# Nanobody variants against a Bacillota inorganic diphosphatase

The target is an inorganic diphosphatase from Bacillota: MTSKQSIQKTQLSKTKKHTLKVTIDRPIGYTDKFGNVYPLNYGFVEGVIGGDGEEQDVYVLSRKISEPIDTFQGDLIAVITRNDDVEDKWVVAAPNENFTIEEIREKVHFIEQYFDSEIKLI

The starting nanobody, numbered sequentially rather than by an antibody scheme: ELQLVESGGGLVQAGGSLTVSCAASGFTFIIATMGWSRQAPGKERELVAYIKNDGTTDYEDTVKGRFTISRDNAKNTLYLQMNSLKPEDTAMYYCARIIGDDDGKEYWGQGTQVTVSG

Structure prediction before any mutation:
């Protein structure tokens, strides 16, 4: 589905998802030059190159974190494909937290409302 | 495929008015943030105005009160009404699809030239 996938088969006795470290460059409260206020932490995954040649952009979801942060470590839970853009966006969630497609859609609506996009769970 | 086609540019006397238009296709126009950018000779391209899907607008300071951005969602058309034109408004005007979550990334058409003479 995405043009980029990080597939990792874990050697651990417990099943693990793709755990990622996200660097936050648009924390909660960030206002972009078009007046969009970020109600969630947003950033990128270092070392993973997205469709535009820049590092892979990520929405961070957590039921517990409601404050701006600098970094985040969590699990890749979804990919947002924009039919009218060259980039996918990734959704990384806190470990042991689950989100439905509808919950993800609501959380990312503040930006994704401007794109024709589709959410796929991992 | 995404296409933006500007038209309506031309030569106009200082103090005059002009409307430029942009026909859009290849994306869902009604949900998109749209804008006009311009590039004067020897200068960097700059965003002049934008309009969001809910009608929210903003303008670059030097054009506020003189320029009006609008959209016709039934015709997939973006407009820029330019009044009280000044020679410094001379530029190539580009219709832009704004990607609001990525700094500096915009999709542009081929542009329409506006030349303001005194």

All structures and binding outcomes here are computed predictions, and none has been measured in an experiment.

1. R97, in the binder's CDR3, lies against target D84, forms a salt bridge with it and hydrogen-bonds to the backbone of target Y114. Would you agree that the R97I mutant binds better than the starting design, our first parent sequence? The prediction is that it binds worse. No reliable bound pose emerges, probably because isoleucine offers neither the charge nor the hydrogen-bonding groups of arginine. R97 stays.

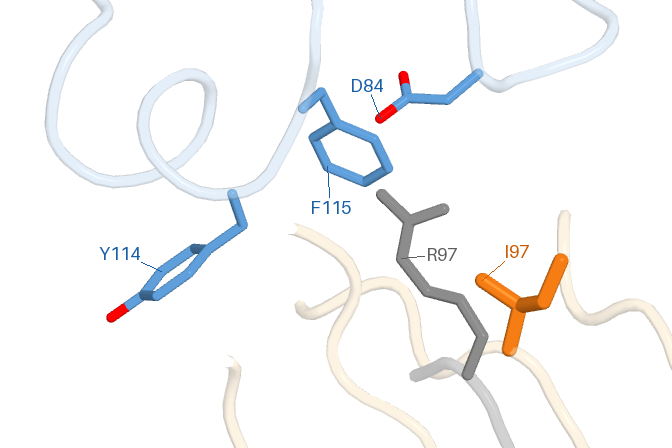
R97I is shown with the old side chain in gray, the new one in orange, and target D84, Y114 and F115 in blue. Only one of the repeated predictions is pictured each time, with dashes for its possible hydrogen bonds; only those that persist from model to model count as bonds in the text.

2. Binder F27, in CDR1, only grazes target D84. Could F27Y strengthen binding? No, it is predicted to weaken it, and the mutant cannot be placed on the target with confidence. The replacement adds only a hydroxyl, and so faint a contact does not explain the loss. The parent sequence keeps F27.

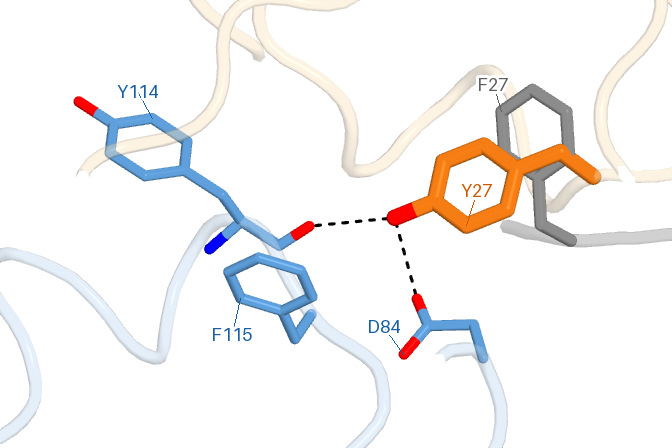
F27Y is shown with target D84, Y114 and F115.

3. In CDR2, binder Y50 rests against target F34 and hydrogen-bonds to its backbone. Does Y50L make the nanobody bind better? No, computed binding is worse, so Y50 remains. The mutant's pose is uncertain, but leucine cannot make that hydrogen bond and may fit against F34 less well than a flat ring does.

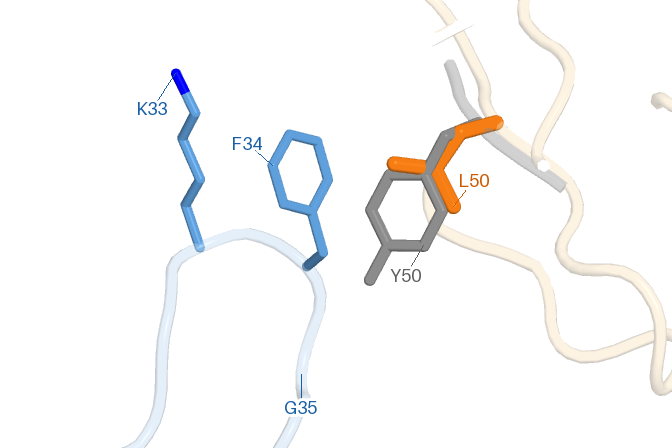
Y50L is shown with target K33, F34 and G35.

4. Binder D102, in CDR3, sits close to target D52, D57 and E87, all negatively charged like itself. Should D102N go into a round of affinity maturation? No, it seems to undermine predicted binding and is left out. No dependable pose results. Removing a charge among like charges would ordinarily ease repulsion, so the contacts leave this outcome unexplained.

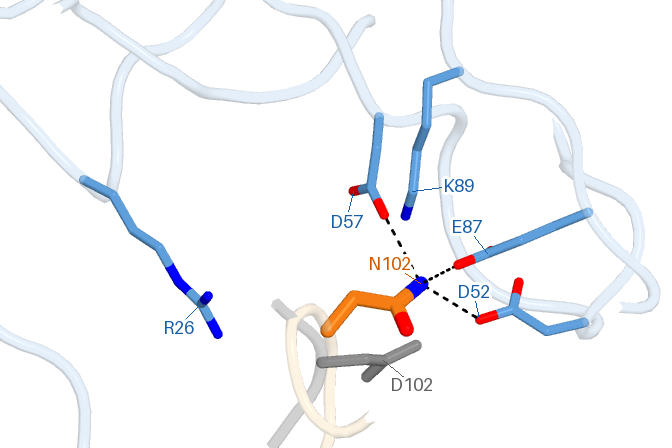
D102N is shown with target R26, D52, D57, E87 and K89.

5. Binder Y107, at the end of CDR3, hydrogen-bonds to target D85. What should we expect from Y107G? Binding is predicted to diminish, and the complex is no longer well defined. Glycine removes the side chain and loosens the backbone, either of which could unsettle the loop beside D85. The parent sequence stands.

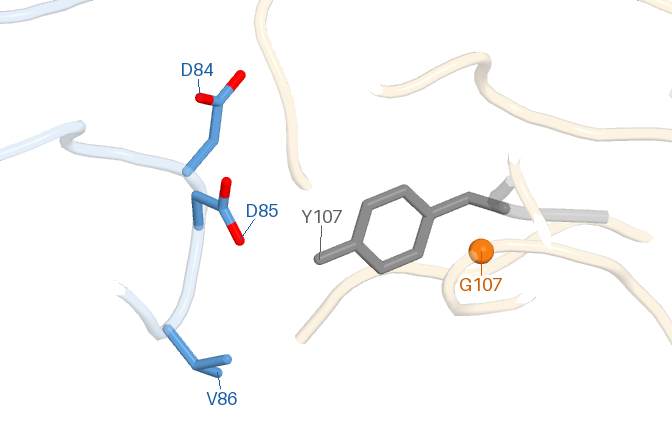
Y107G is shown with target D84, D85 and V86.

6. Binder D103, in CDR3, forms a salt bridge with target R26. Does D103L raise, lower or preserve binding? It roughly preserves predicted binding, and the parent sequence is retained. Leucine finds no steady partner on the target. Elsewhere, binder I31 gains contact with target D116, binder D101 moves away from target I111 and E112, and binder D102 from target D52. The salt bridge appears dispensable, though reduced repulsion may offset its loss.

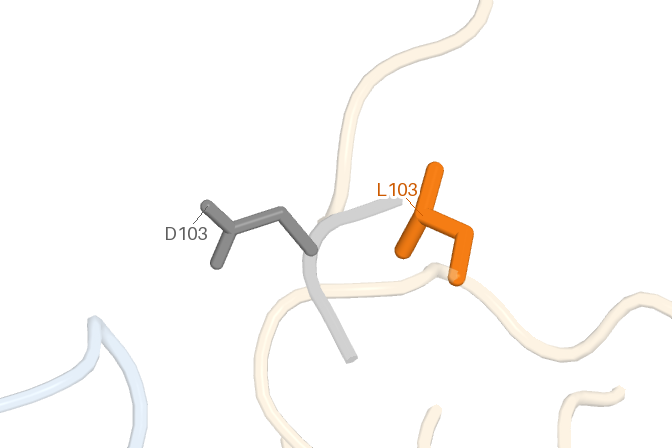
D103L is shown with the old binder laid onto the new pose and no target residue near enough to draw.

7. D103I puts a side chain that branches nearer the backbone in place of the same binder aspartate, the partner of target R26. Would you agree that this mutant binds better than the parent sequence? The prediction has them about equal, so D103 stays. Isoleucine also makes no lasting target contact. Binder R97 now leans on target F115, while binder D101 loses its salt bridge to target R82 and draws away from I111 and E112. Both replacements suggest that the side chain at 103 contributes little overall.

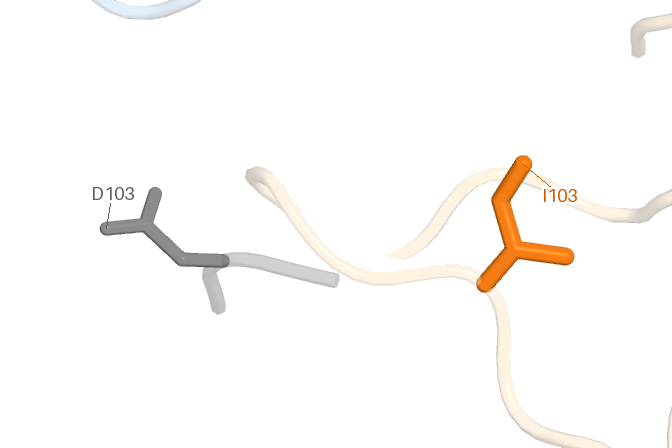
D103I is shown with the old binder overlaid on the new pose and no target residue within drawing range.

8. Binder N53, in CDR2, lies against target Y114, and binder Y107 hydrogen-bonds to target D85. Could N53T+Y107R boost binding? No, the pair is expected to reduce it, and neither replacement is kept. Arginine might seem a natural partner for D85, but there is no trustworthy pose to show such a pairing. Losing the tyrosine may hurt, as Y107G also suggests, although the two replacements cannot be judged separately.

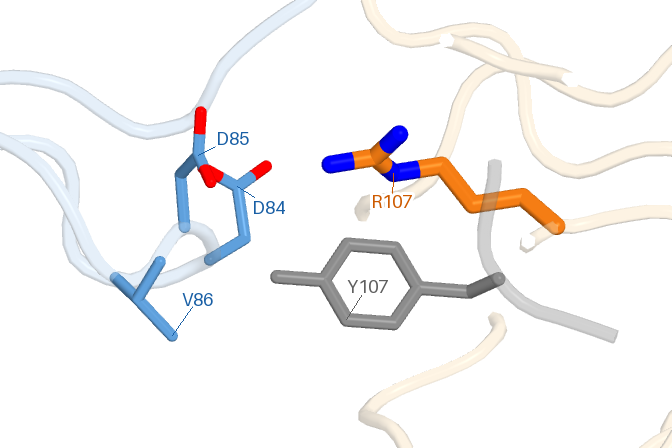
Y107R is shown with target D84, D85 and V86.

9. Y50R brings a long, positive side chain to where the binder's tyrosine meets target F34 and its backbone. Does it make the nanobody bind better? No, modelled binding falls, with no clear placement on the target. Arginine can donate hydrogen bonds, but its flexible, charged side chain is probably a poor substitute for a ring beside F34. Y50 is again retained.

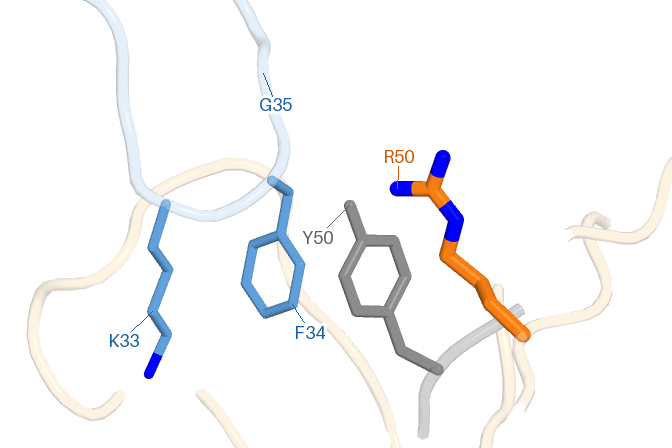
Y50R is shown with target K33, F34 and G35.

10. Binder I31, in CDR1, nestles against target Y114 and F115. Should I31S be taken into affinity maturation? No, it is predicted to weaken binding, and the parent sequence is unchanged. The bound arrangement becomes uncertain, plausibly because small, polar serine cannot cover those aromatic rings as isoleucine does.

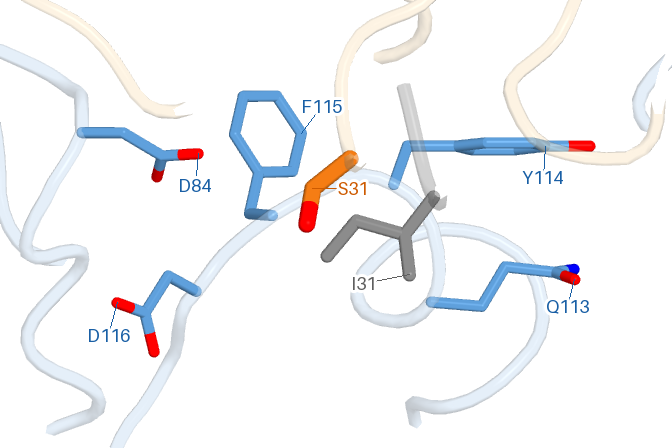
I31S is shown with target D84, Q113, Y114, F115 and D116.

11. Binder G100, in CDR3, only brushes target R26, D32 and F34. What is the expected outcome of G100P? Predicted binding improves, and this mutant becomes the parent sequence. Proline fits against target F34, Y114 and F115, and its backbone hydrogen-bonds to R26. Binder K52, N53 and D101 gain hydrogen bonds to target Y114, Q113 and Y42, respectively, while those from binder Y50 to the F34 backbone and from the D101 backbone to R26 disappear. The likely benefit is a nonpolar side chain filling space that glycine leaves empty among the rings.

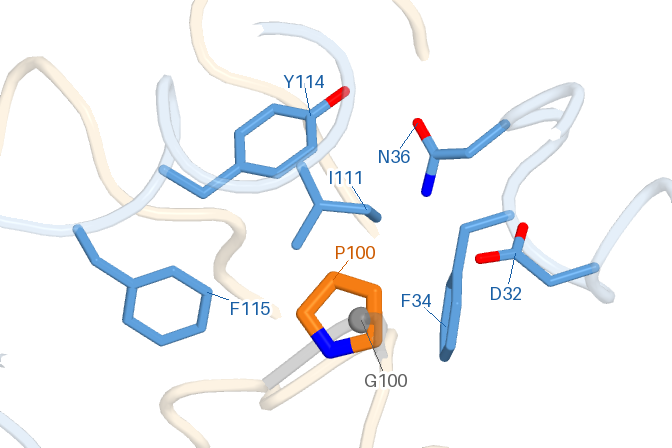
G100P is shown with target D32, F34, N36, I111, Y114 and F115.

12. Next door, binder I99 rests on target F115. Does I99P raise, lower or preserve binding? It lowers predicted binding sharply, leaving no credible pose, so I99 stays. Proline restricts the backbone and removes its amide hydrogen, and placing it directly before P100 may distort CDR3 as well as spoil the fit against F115.

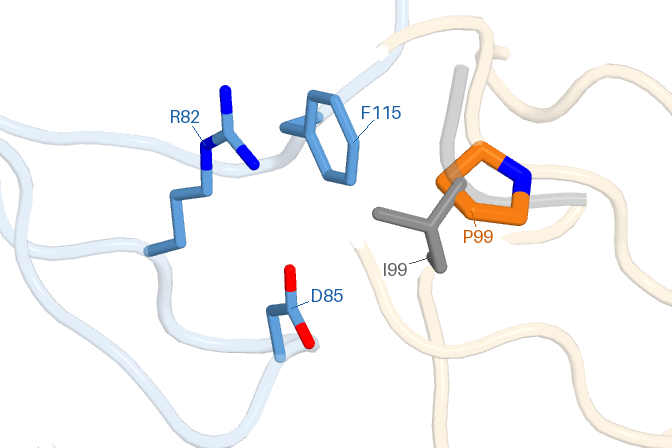
I99P is shown with target R82, D85 and F115.

13. Binder I31 and P100 both touch target Y114 and F115, and P100 also meets target F34 and bonds through its backbone to R26. Would you agree that I31Y+P100I binds better than the parent sequence? The prediction is that it does, and both replacements are carried forward. Y31 keeps the aromatic contacts and reaches target D116, while I100 still touches F34, Y114 and F115 but lacks the bond to R26. Binder T28 now touches and hydrogen-bonds to D116, and binder K52 settles against F34. Binder K52 and R97 lose hydrogen bonds to Y114, and N53 loses its bond to target Q113. Broader packing may outweigh these losses, though neither replacement can be credited alone.

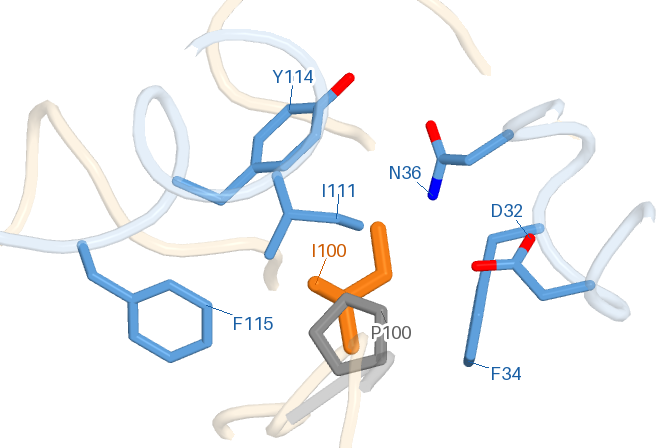
P100I is shown with target D32, F34, N36, I111, Y114 and F115.

14. In this parent sequence, binder Y50 lies against target F34 without hydrogen-bonding to it. Could Y50V strengthen binding? No, it is predicted to reduce it, and Y50 stays. Valine makes no steady target contact, and binder K52 loses its hydrogen bond to target N36. Valine is probably too short, and together with the leucine and arginine mutants it points to the value of the ring itself.

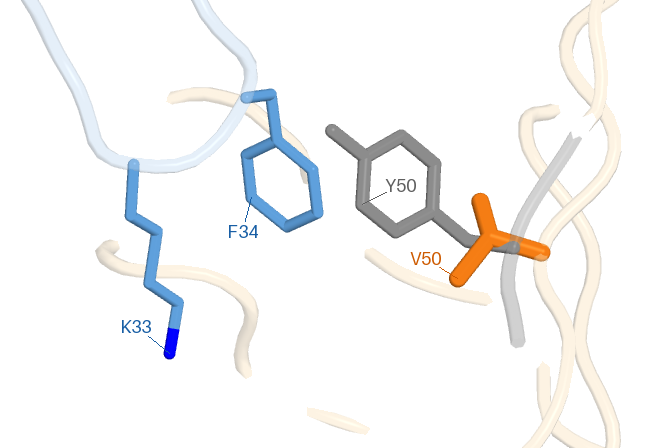
Y50V is shown with target K33 and F34.

15. Binder T28, in CDR1, touches and hydrogen-bonds to target D116. Binder D101, in CDR3, forms salt bridges with target R82 and K89, contacts I111 and F115, and again bonds through its backbone to R26. Does T28K+D101P make the nanobody bind better? No, computed binding is far worse, with no reliable pose, and both replacements are dropped. Lysine could in principle pair with D116, but proline forfeits the salt bridges and constrains the loop. That is a plausible cause, although this mutant does not isolate it.

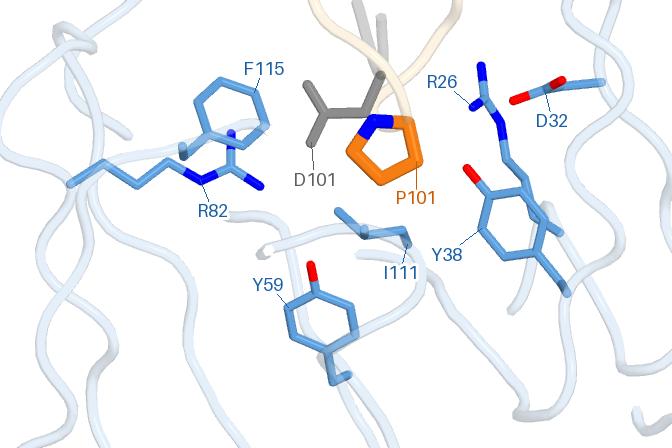
D101P is shown with target residues including R26, R82, I111 and F115.

16. Binder T33, in CDR1, makes only glancing contact with target Y114. Should T33L go into a round of affinity maturation? Yes, it seems to boost predicted binding, and it joins the parent sequence. Leucine reaches target F34, and binder N53 regains a hydrogen bond to target Q113, while binder K52 loses its bond to target N36. A longer, nonpolar side chain probably helps enclose the F34 ring.

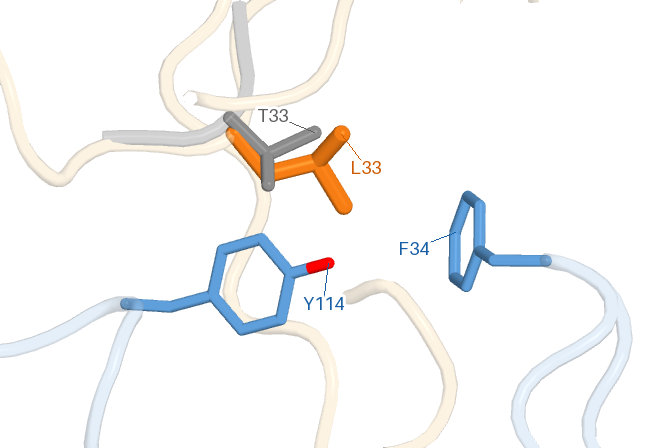
T33L is shown with target F34 and Y114.

The best design overall carries I31Y+T33L+G100I relative to the start and is predicted to bind far better, with a confidently modelled interface: ELQLVESGGGLVQAGGSLTVSCAASGFTFIYALMGWSRQAPGKERELVAYIKNDGTTDYEDTVKGRFTISRDNAKNTLYLQMNSLKPEDTAMYYCARIIIDDDGKEYWGQGTQVTVSG

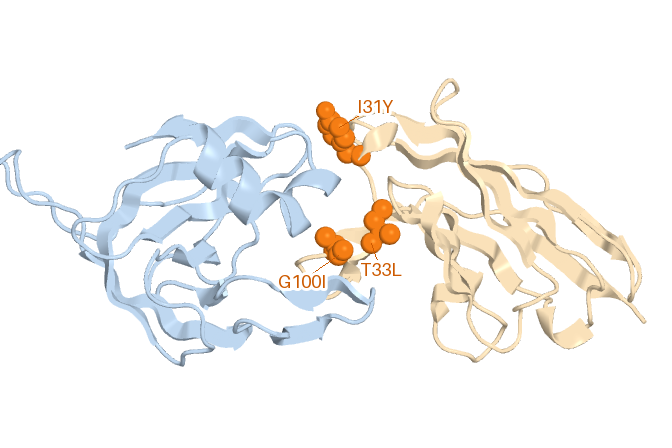
The whole final complex is shown with the target in pale blue, the binder in pale orange and the side chains that differ from the start as orange spheres.

What, then, does this target want from a binder? The predictions favor nonpolar and aromatic side chains around target F34, Y114 and F115. The binder supplies these through tyrosines at 31 and 50, leucine at 33 and isoleucines at 98 to 100, with proline also preferred to glycine at 100. Around that core, the favored design pairs binder R97 with target D84 and binder D101 with target R82 and K89, while binder T28, K52 and N53 hydrogen-bond to target D116, the F34 backbone and Q113, respectively.

Binder position 103 tolerates leucine or isoleucine. The predictions favor keeping binder F27, D102 and Y107, even though the final contacts do not show why. They argue against a small polar residue at 31, losing the ring at 50, removing the charge at 97 or placing proline at 99, and, less certainly, against trading the aspartate at 101 for proline.